# Minibinder rounds against a bacterial type-4 uracil-DNA glycosylase

The target is a type-4 uracil-DNA glycosylase from bacteria; the binder is an 85-residue minibinder.

Target sequence: MPRVTKLNDVNSVEKVESIRHQVQFCQDCQLARTRQRTVFGSGNPASKLMIVAEGPSAKDEQTGQPFTGPAGVLLDDVLAENQLSREQIWLTNLLKCRAFVWKDGQSNNRPPKSSEIRSCNRWLSQEVSLIAPTVILCMGTPAAKFIIRPSFRLAKERGIWFSDNGYAPFVSATYNPAYVLRMPGLGKDFYQGRRLLVEDIAEAKLKLQEVSVKSQLNLFLD

Starting binder sequence: MKKNKDEIEKLLRVFFEALLKAGKDPEKLQKVKDEFLKKARKKFPEQFEKIAEFGNTITTKYRKEPDKEKAKKIFEEELKKFKKQ

Predicted complex (target, then binder):
Amino acid sequence: MPRVTKLNDVNSVEKVESIRHQVQFCQDCQLARTRQRTVFGSGNPASKLMIVAEGPSAKDEQTGQPFTGPAGVLLDDVLAENQLSREQIWLTNLLKCRAFVWKDGQSNNRPPKSSEIRSCNRWLSQEVSLIAPTVILCMGTPAAKFIIRPSFRLAKERGIWFSDNGYAPFVSATYNPAYVLRMPGLGKDFYQGRRLLVEDIAEAKLKLQEVSVKSQLNLFLD
Amino acid sequence: MKKNKDEIEKLLRVFFEALLKAGKDPEKLQKVKDEFLKKARKKFPEQFEKIAEFGNTITTKYRKEPDKEKAKKIFEEELKKFKKQ
């Protein structure tokens, strides 16, 4: 029997697990009929940095964890270049269930529908309320359009900061690592895309640092 | 393919019996469903999507129904729908 500790009062771990179990049996949209396993957010529930992507891949569905395929390997690499790991952030998706199309006996991921994102937002809203991040970094256009605004254009607005957002004090967006992996097949430079991921994560870390310094200065200065 | 349909029905019934044995614990229910889906993917790849949908539906409905006999009736109703497809 583990000894009772005062850390039980932090309750964040227990609340995260409670929400995860509720998501496990969610029936709010049609994806509940086709998912094999829900994929909830993971990482540090006390983190001030939350990364929000689009939705689970087939591999994520198999493992029950976000970003566990090749996109996850790239994400881990660019986090490590910023002296971060998954265990220091909160990593999640707009959707907790895989969105796909069935074609010729195979399933392929598809973009999420607006109705699916709206239905699943009750879970994202609860994650945001529980984690209370200072910074959200959106990864990919669907997350950026939903969290920042519908007219968001990743090519022009990647790396720009948006304040007073309903989800967090500061929100920015970058590419989805899965998109960066596809860049060579689209005739685009993988290493440039990778560099932008590293830079955007670095900017998110810097924003957290700046907010912390300003908070201390405000307390010091009347 | 009548032989496949009989084997699929048997798989679905074994799955439901495993759910009953697992009780209502989310971790045990997920483990039962994972084992079911792994077996279904291997044995019935062409029908896997349909079988997986049944598994998700039954697991959720079973979890929500505290009365064991009502849960059994729900299973038989969903099985009937599955077989009509």
């Amino acid at each position: 029997m583990p000894r009772v500790t005062k850390l039980n009062d932090v309750n964040s771990v227990e609340k995260v697990e409670s929400i995860r179990h509720q998501v496990q049996f969610c029936q709010d949209c049609q994806l509940a009929r086709t998912r094999q396993r829900t994929v909830f957010g993971s990482g540090n529930p006390a983190s001030k940095l939350m990364i929000v992507a689009e939705g689970p891949s087939a591999k994520d569905e198999q493992t029950g964890q976000p970003f566990t395929g090749p996109a996850g390997v790239l994400l881990d690499d660019v986090l490590a270049e910023n002296q971060l790991s998954r265990e220091q952030i909160w990593l999640t998706n707009l959707l907790k269930c895989r969105a796909f199309v069935w074609k010729d006996g195979q399933s392929n991921n598809r973009p999420p529908k607006s109705s699916e994102i709206r239905s699943c937002n009750r879970w994202l809203s609860q994650e945001v309320s529980l984690i209370a991040p200072t910074v959200i970094l959106c990864m990919g256009t669907p997350a950026a359009k939903f969290i920042i605004r519908p007219s968001f254009r990743l090519a022009k607005e990647r790396g720009i900061w948006f304040s007073d957002n309903g989800y967090a004090p500061f929100v920015s967006a970058t590419y989805n690592p899965a998109y960066v992996l596809r860049m060579p097949g689209l005739g685009k430079d993988f290493y440039q895309g990778r560099r932008l991921l590293v830079e955007d994560i670095a900017e998110a870390k810097l924003k957290l640092q700046e907010v912390s310094v300003k908070s201390q200065l405000n307390l010091f200065l009347d | 393919m009548k032989k496949n349909k009989d084997e699929i029905e048997k798989l679905l019934r074994v799955f439901f019996e495993a759910l009953l044995k697992a009780g209502k614990d989310p971790e045990k229910l997920q483990k039962v469903k994972d084992e079911f889906l792994k077996k279904a993917r291997k044995k019935f790849p062409e029908q896997f999507e349909k079988i997986a949908e049944f598994g998700n539906t039954i697991t959720t409905k079973y979890r929500k129904e505290p009365d064991k006999e009502k849960a059994k009736k729900i299973f038989e109703e969903e099985l009937k729908k599955f077989k009509k497809q």

Nothing here has been measured: every structure, contact and effect on binding is a computed prediction.

1. The first round makes two swaps in helix 2 of the binder, E27Y and Q30T. The starting design is the incumbent, and its modelled placement on the target is too uncertain to say what Glu27 or Gln30 touches. In the E27Y and Q30T variant, the predicted bond with the target is weaker than in the incumbent, so the starting design stays. The variant has no trustworthy placement either, so the contacts give no reason for the drop.

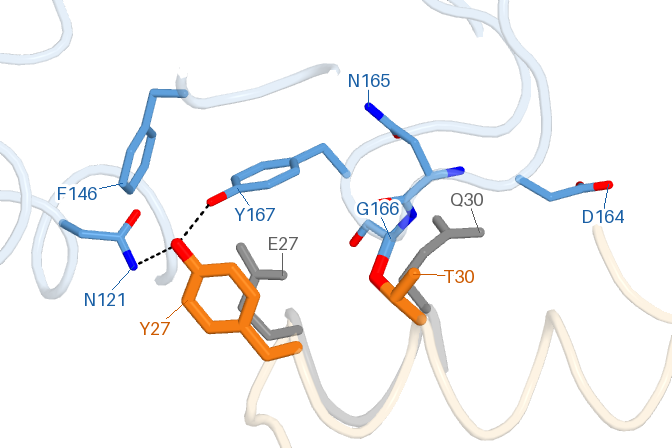
Close-up of Q30T and E27Y, with the old binder laid onto the new pose: old side chains in gray, new ones in orange, and target residues including Phe146, Asp164 and Tyr167 in blue. The close-ups each come from a single predicted structure, whose polar contacts are dashed; the description keeps to bonds found in a majority of the models.

2. This round moves to helix 3 of the binder with F48Y and T57A, again starting from the original design. What Phe48 and Thr57 touch is unknown for the same reason as before. Against the incumbent, F48Y with T57A is predicted to leave a better binder, and the pair is carried forward. The complex now has a placement clear enough to read: Tyr48 hydrogen-bonds to the target's Gln36, while Ala57 has no lasting contact. Tyrosine's hydroxyl, which phenylalanine lacks, probably helps, though T57A is not tested apart from it.

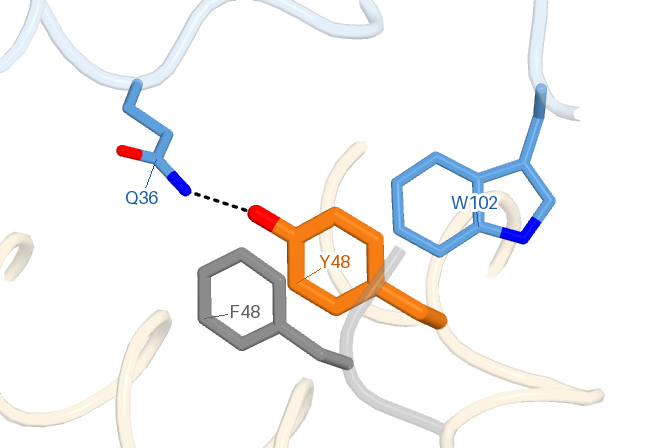
Close-up of F48Y beside the target's Gln36 and Trp102.

3. R41A is a single swap in helix 2 of the binder. In the incumbent, Arg41 lies against the target's Trp102. With R41A, the binder appears, by prediction, to bind the target far less tightly, and the incumbent keeps its arginine. The model no longer finds a dependable placement, so there are no new contacts to compare. Alanine is probably too short to replace the long arginine side chain against the tryptophan.

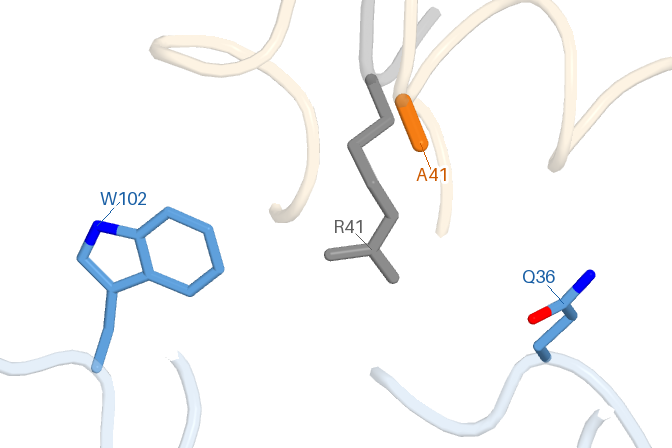
Close-up of R41A, with the target's Gln36 and Trp102 drawn.

4. Q30N shortens one side chain in helix 2 of the binder and keeps its amide group. In the incumbent, Gln30 hydrogen-bonds to the backbone of the target's Gln36 and rests against its Arg37. Here's what Q30N does to this binder: it is predicted to lower affinity by a large margin, so the swap is dropped. The variant's docking is too uncertain to read. Since the chemical group is the same, the likely problem is reach, with asparagine one carbon shorter.

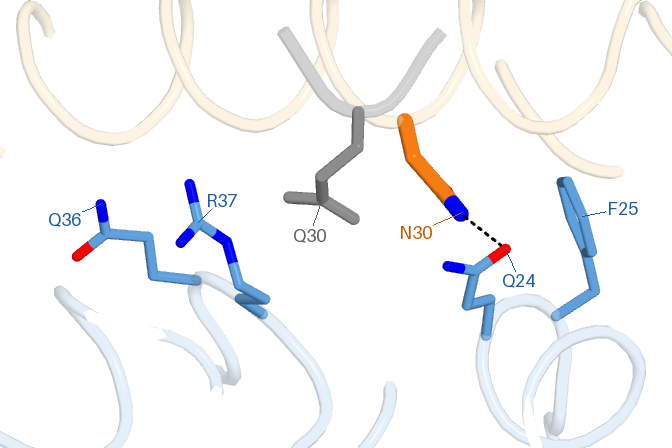
Close-up of Q30N, with target residues Gln24, Phe25, Gln36 and Arg37.

5. Two swaps in helix 2 of the binder come together here, Q30M and L37F. Gln30 has the contacts just described, and Leu37 packs against the target's Gln36. In the Q30M and L37F variant, the predicted bond with the target is much weaker than in the incumbent, which stays in place. No reliable pose remains to show where the new side chains go. Methionine is about as long as glutamine but cannot make its hydrogen bond, which may be part of the loss; the share due to L37F is unknown.

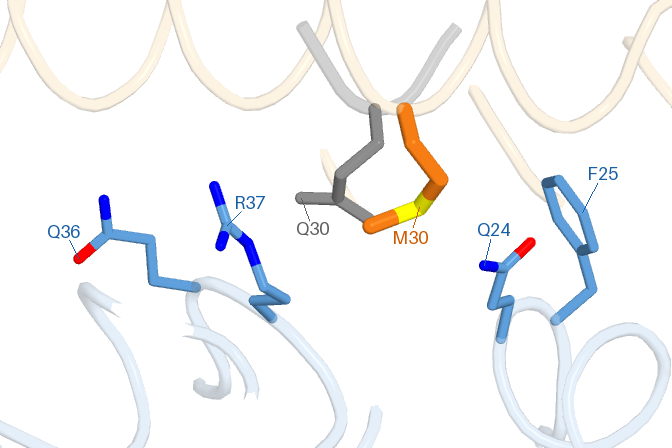
Close-up of Q30M near the target's Gln36 and Arg37, with Gln24 and Phe25 also drawn.

6. D34E in helix 2 is paired with P45I in helix 3 of the binder. Asp34 forms a salt bridge with the target's Arg37, and Pro45 has no lasting contact with the target. Against the incumbent, D34E with P45I is predicted to leave a far poorer binder, and neither swap is kept. The model loses its grip on how the two proteins fit together. Glutamate keeps the negative charge but is longer, so the salt bridge may depend on length; P45I could equally be to blame.

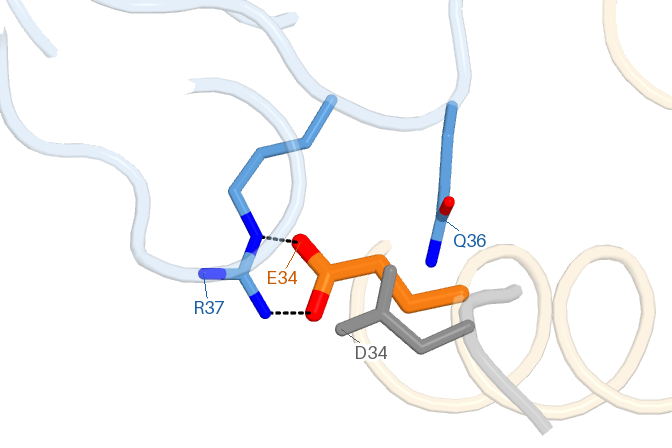
Close-up of D34E, with the target's Gln36 and Arg37.

7. L29Y and Q30L change two neighbours in helix 2 of the binder. Leu29 packs on the target's Phe25, and Gln30 still holds the backbone of Gln36 and lies along Arg37. With L29Y and Q30L, the binder appears, by prediction, to bind the target far less tightly, so the incumbent is unchanged. There is no pose firm enough to give new contacts. Leucine at position 30 cannot hydrogen-bond through its side chain, a plausible cause, but the effect of L29Y is not separated from it.

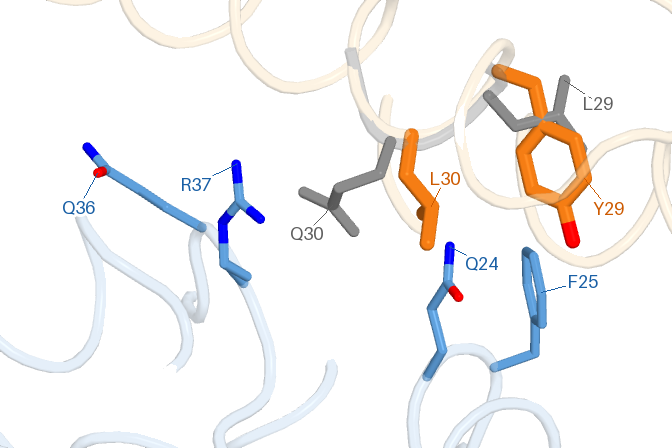
Close-up of Q30L and L29Y, the variant laid onto the earlier design's pose, with target residues Gln24, Phe25, Gln36 and Arg37.

8. E49F puts a large aromatic side chain in place of an acid in helix 3 of the binder. In the incumbent, Glu49 has no lasting contact with the target. Here's what E49F does to this binder: it is predicted to lower affinity sharply, and Glu49 stays. The variant cannot be placed on the target with any assurance. Since the old residue touches nothing steadily, the contacts do not explain why the swap costs so much.

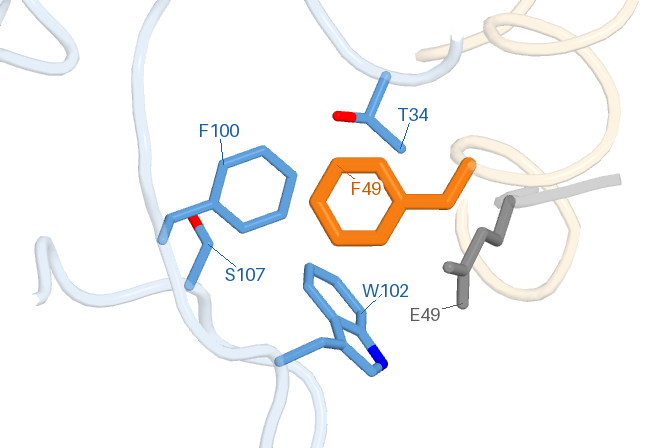
Close-up of E49F, with target residues Thr34, Phe100, Trp102 and Ser107.

9. E49Q returns to the same position, now together with N56L, also in helix 3 of the binder. Glu49 has no lasting contact, while Asn56 hydrogen-bonds to the backbone of the target's Ala32, Arg33 and Arg35. In the E49Q and N56L variant, the predicted bond with the target is far weaker than in the incumbent, and both swaps are discarded. The modelled complex is no longer well defined. Leucine cannot replace asparagine's hydrogen bonds, which probably matters, though E49Q may contribute.

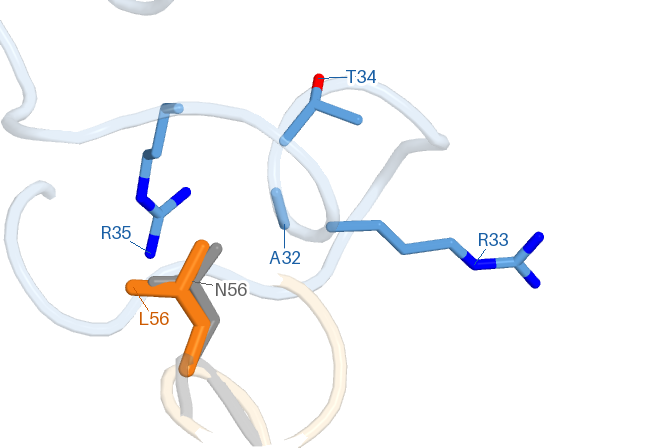
Close-up of N56L, the variant laid onto the earlier design's pose, with target residues Ala32, Arg33, Thr34 and Arg35.

10. R63Y is a single swap in helix 3 of the binder. Arg63 packs against the target's Phe25. Against the incumbent, R63Y is predicted to leave a better binder, and Tyr63 is carried forward. The new side chain lies against the same phenylalanine, so the contact partner is unchanged. The likely gain is in the kind of contact, with one aromatic ring now meeting another.

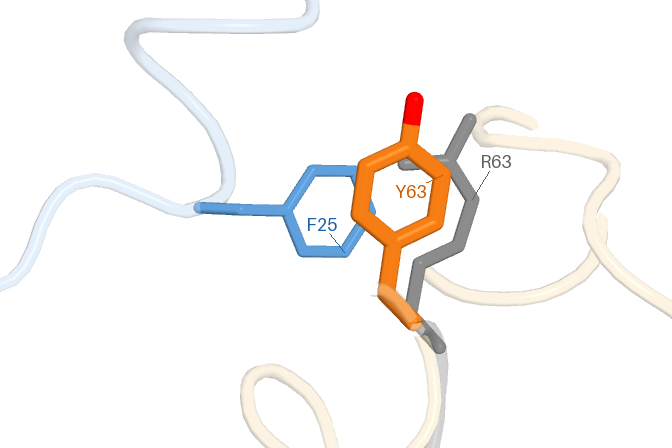
Close-up of R63Y at the target's Phe25.

11. V14D in helix 1 of the binder comes with T59K in helix 3. Val14 has no lasting contact with the target, and Thr59 packs on its Phe25. With V14D and T59K, the binder appears, by prediction, to bind the target less tightly, so neither is kept. Asp14 still touches nothing steadily, and Lys59 reaches both Gln24 and Phe25. More contact does not bring a better result here; an added positive charge facing an arginine-rich surface may be one reason, but the two swaps are not separated.

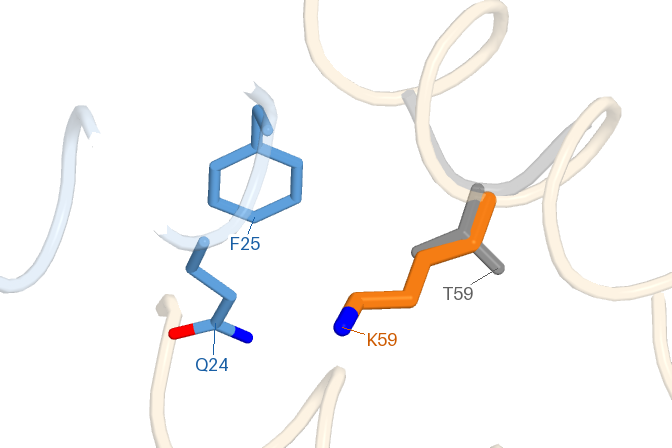
Close-up of T59K, with the target's Gln24 and Phe25.

12. Y48K and N56D both fall in helix 3 of the binder. Tyr48 hydrogen-bonds to the target's Gln36, and Asn56 to the backbone of Arg33 and Arg35. Here's what Y48K and N56D do to this binder: they are predicted to lower affinity heavily, and the incumbent stays. Neither new residue can be given contacts, because the pose is not dependable. Lysine at 48 brings a positive charge close to the target's arginines, which may hurt, but N56D could be just as costly.

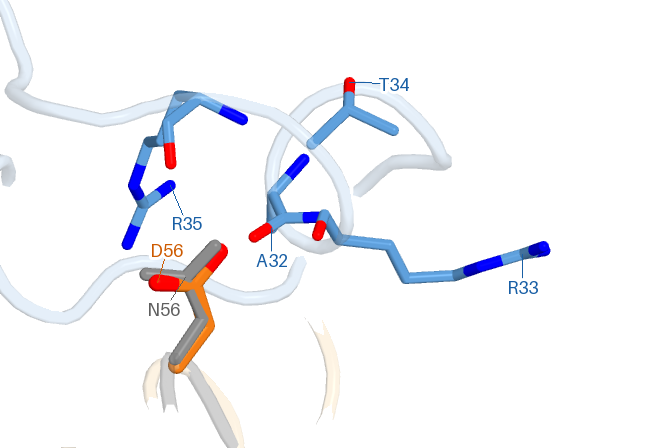
Close-up of N56D, the variant laid onto the earlier design's pose, with target residues Ala32, Arg33, Thr34 and Arg35.

13. P26L acts at the start of helix 2 of the binder. Pro26 packs on the target's His21 and Phe25, and its backbone hydrogen-bonds to Gln24. In the P26L variant, the predicted bond with the target is much weaker than in the incumbent, so the proline remains. The model gives no clear docking for the leucine version. Leucine is also nonpolar, so greasiness alone does not seem to be enough; proline's compact, rigid ring may be what fits.

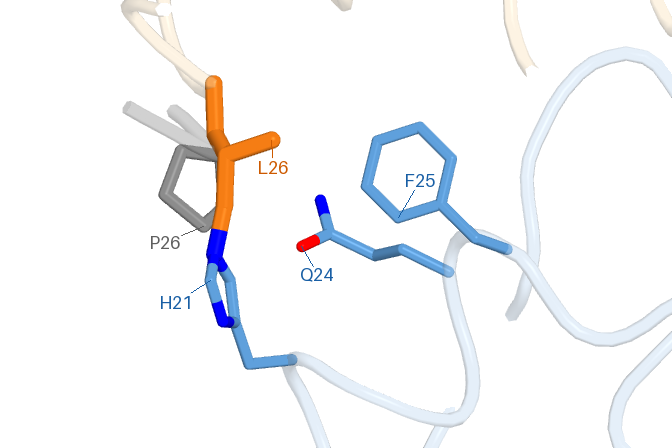
Close-up of P26L, with the target's His21, Gln24 and Phe25.

14. Y63E revisits position 63 in helix 3 of the binder, where Tyr63 now packs on the target's Phe25. Against the incumbent, Y63E is predicted to leave a poorer binder, and Tyr63 stays. Glu63 still lies against Phe25, so the contact itself survives. A charged, non-aromatic side chain is probably a worse partner for a phenylalanine ring than tyrosine is.

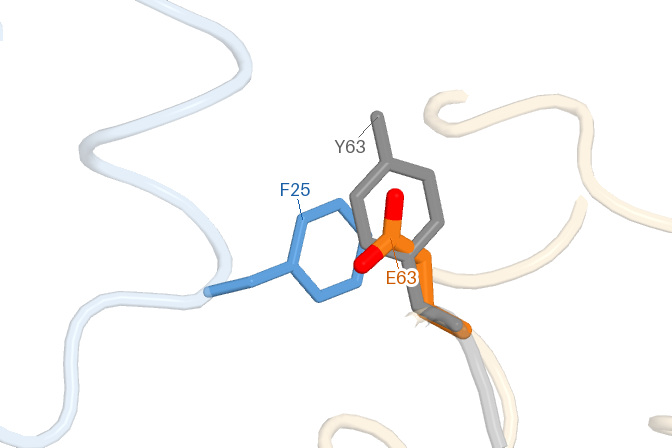
Close-up of Y63E at the target's Phe25.

15. E53A and T60S are both in helix 3 of the binder. Glu53 packs on the target's Arg33 and forms a salt bridge with it; Thr60 packs on Phe25 and Gln27 and hydrogen-bonds to Gln27. With E53A and T60S, the binder appears, by prediction, to bind the target far more tightly, and both swaps are carried forward. Ala53 still packs on Arg33 without the salt bridge. Ser60 keeps its packing and now hydrogen-bonds to the backbone of Phe25. The contacts do not explain so large a gain, and neither swap can claim it alone.

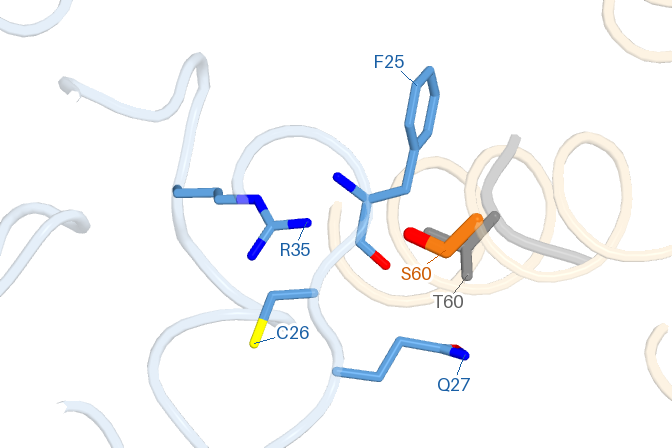
Close-up of T60S, with the target's Phe25, Cys26, Gln27 and Arg35.

16. E27Y returns, in helix 2 of the binder, with K64R in helix 3. Glu27 forms a salt bridge with the target's Arg20, while Lys64 hydrogen-bonds to the backbone of Phe25 and packs on its ring. Here's what E27Y and K64R do to this binder: they are predicted to lower affinity, and the incumbent is kept. Tyr27 hydrogen-bonds to the target's Glu17 and packs on His21; Arg64 keeps the hydrogen bond but not the packing. The lost charge pairing with Arg20 is a likely cost, though K64R may add to it.

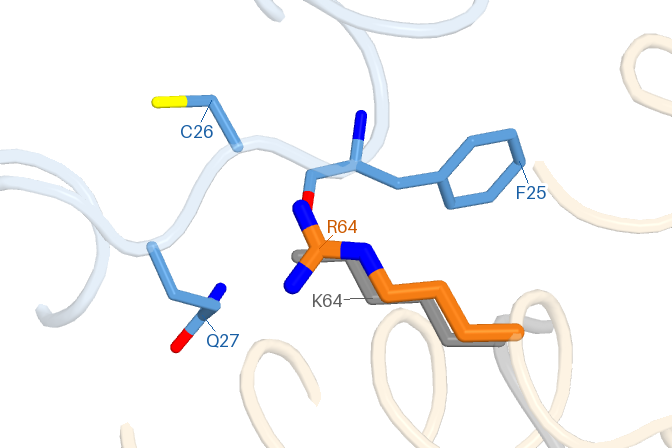
Close-up of K64R, with the target's Phe25, Cys26 and Gln27.

17. T59Q in helix 3 of the binder is joined by A71I in helix 4. Thr59 packs on the target's Phe25, and Ala71 has no lasting contact. In the T59Q and A71I variant, the predicted bond with the target is about as strong as in the incumbent, which therefore stays. Gln59 still packs on Phe25, and Ile71 touches nothing steadily. Elsewhere, Glu49 gains packing on Thr34 and Asn56 a backbone hydrogen bond to Gln27, while Lys64 loses its hydrogen bond to the backbone of Phe25. These small changes may roughly cancel.

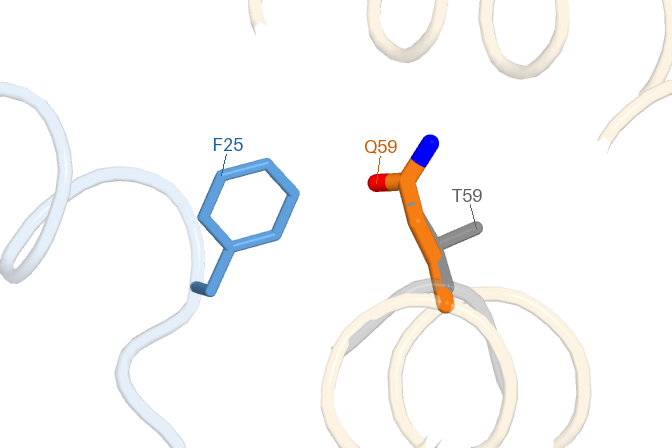
Close-up of T59Q at the target's Phe25.

The best design overall is the incumbent from round 15. It differs from the start by F48Y, T57A, R63Y, E53A and T60S, and is predicted to bind far better than the starting design.

Final binder sequence: MKKNKDEIEKLLRVFFEALLKAGKDPEKLQKVKDEFLKKARKKFPEQYEKIAAFGNAITSKYYKEPDKEKAKKIFEEELKKFKKQ

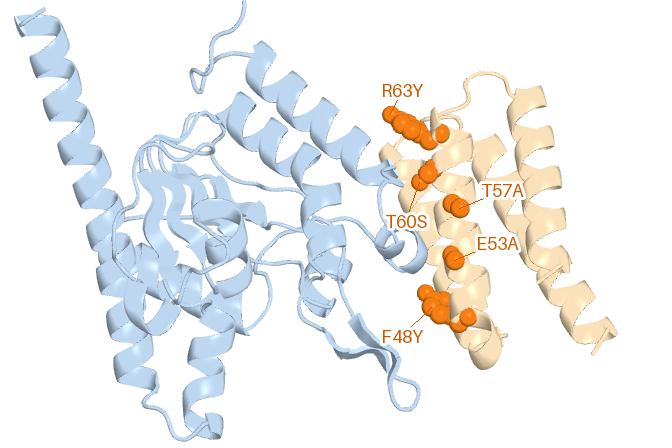
The whole final complex, with the target in pale blue, the binder in pale orange, and the side chains that differ from the start as orange spheres.

## What this target wants from a binder

The predictions favor a binder that lays helices 2 and 3 across the target's Phe25 and the arginine-rich stretch from Ala32 to Arg37. Around Phe25 they favor compact or aromatic packing: Pro26, Leu29 and Tyr63. Position 63 is the clearest case, with tyrosine predicted to do better than either arginine or glutamate. Position 59 also packs there and seems more tolerant, since glutamine does about as well as threonine, while lysine comes out worse alongside V14D.

Along the arginine-rich stretch, side chains that hydrogen-bond at the right length look most useful. Gln30 is the best supported: asparagine alone is predicted to cost a great deal, and threonine, methionine and leucine also lose in paired rounds. Asn56 appears valuable too, though both of its replacements arrive with a second swap. Tyr48 adds a hydrogen bond to Gln36, and Arg41 is worth keeping long enough to cover Trp102.

Acids suit some of the target's arginines, with Glu27 facing Arg20 and Asp34 facing Arg37, but the evidence at both positions comes from paired swaps. Nor is every salt bridge needed: Glu53 gives way to alanine in the round with the largest predicted gain, shared with T60S. Ser60 and Lys64 both hydrogen-bond to the backbone of Phe25, and neither is tested alone.

What to avoid, on these predictions, is shortening Gln30 or Arg41, replacing Pro26 with leucine, or putting phenylalanine at position 49, even though Glu49 has no lasting contact in most of the models. Extra positive charge near the arginines also looks risky. Lys33 already sits close to the target's Arg35, and no round tests a change there.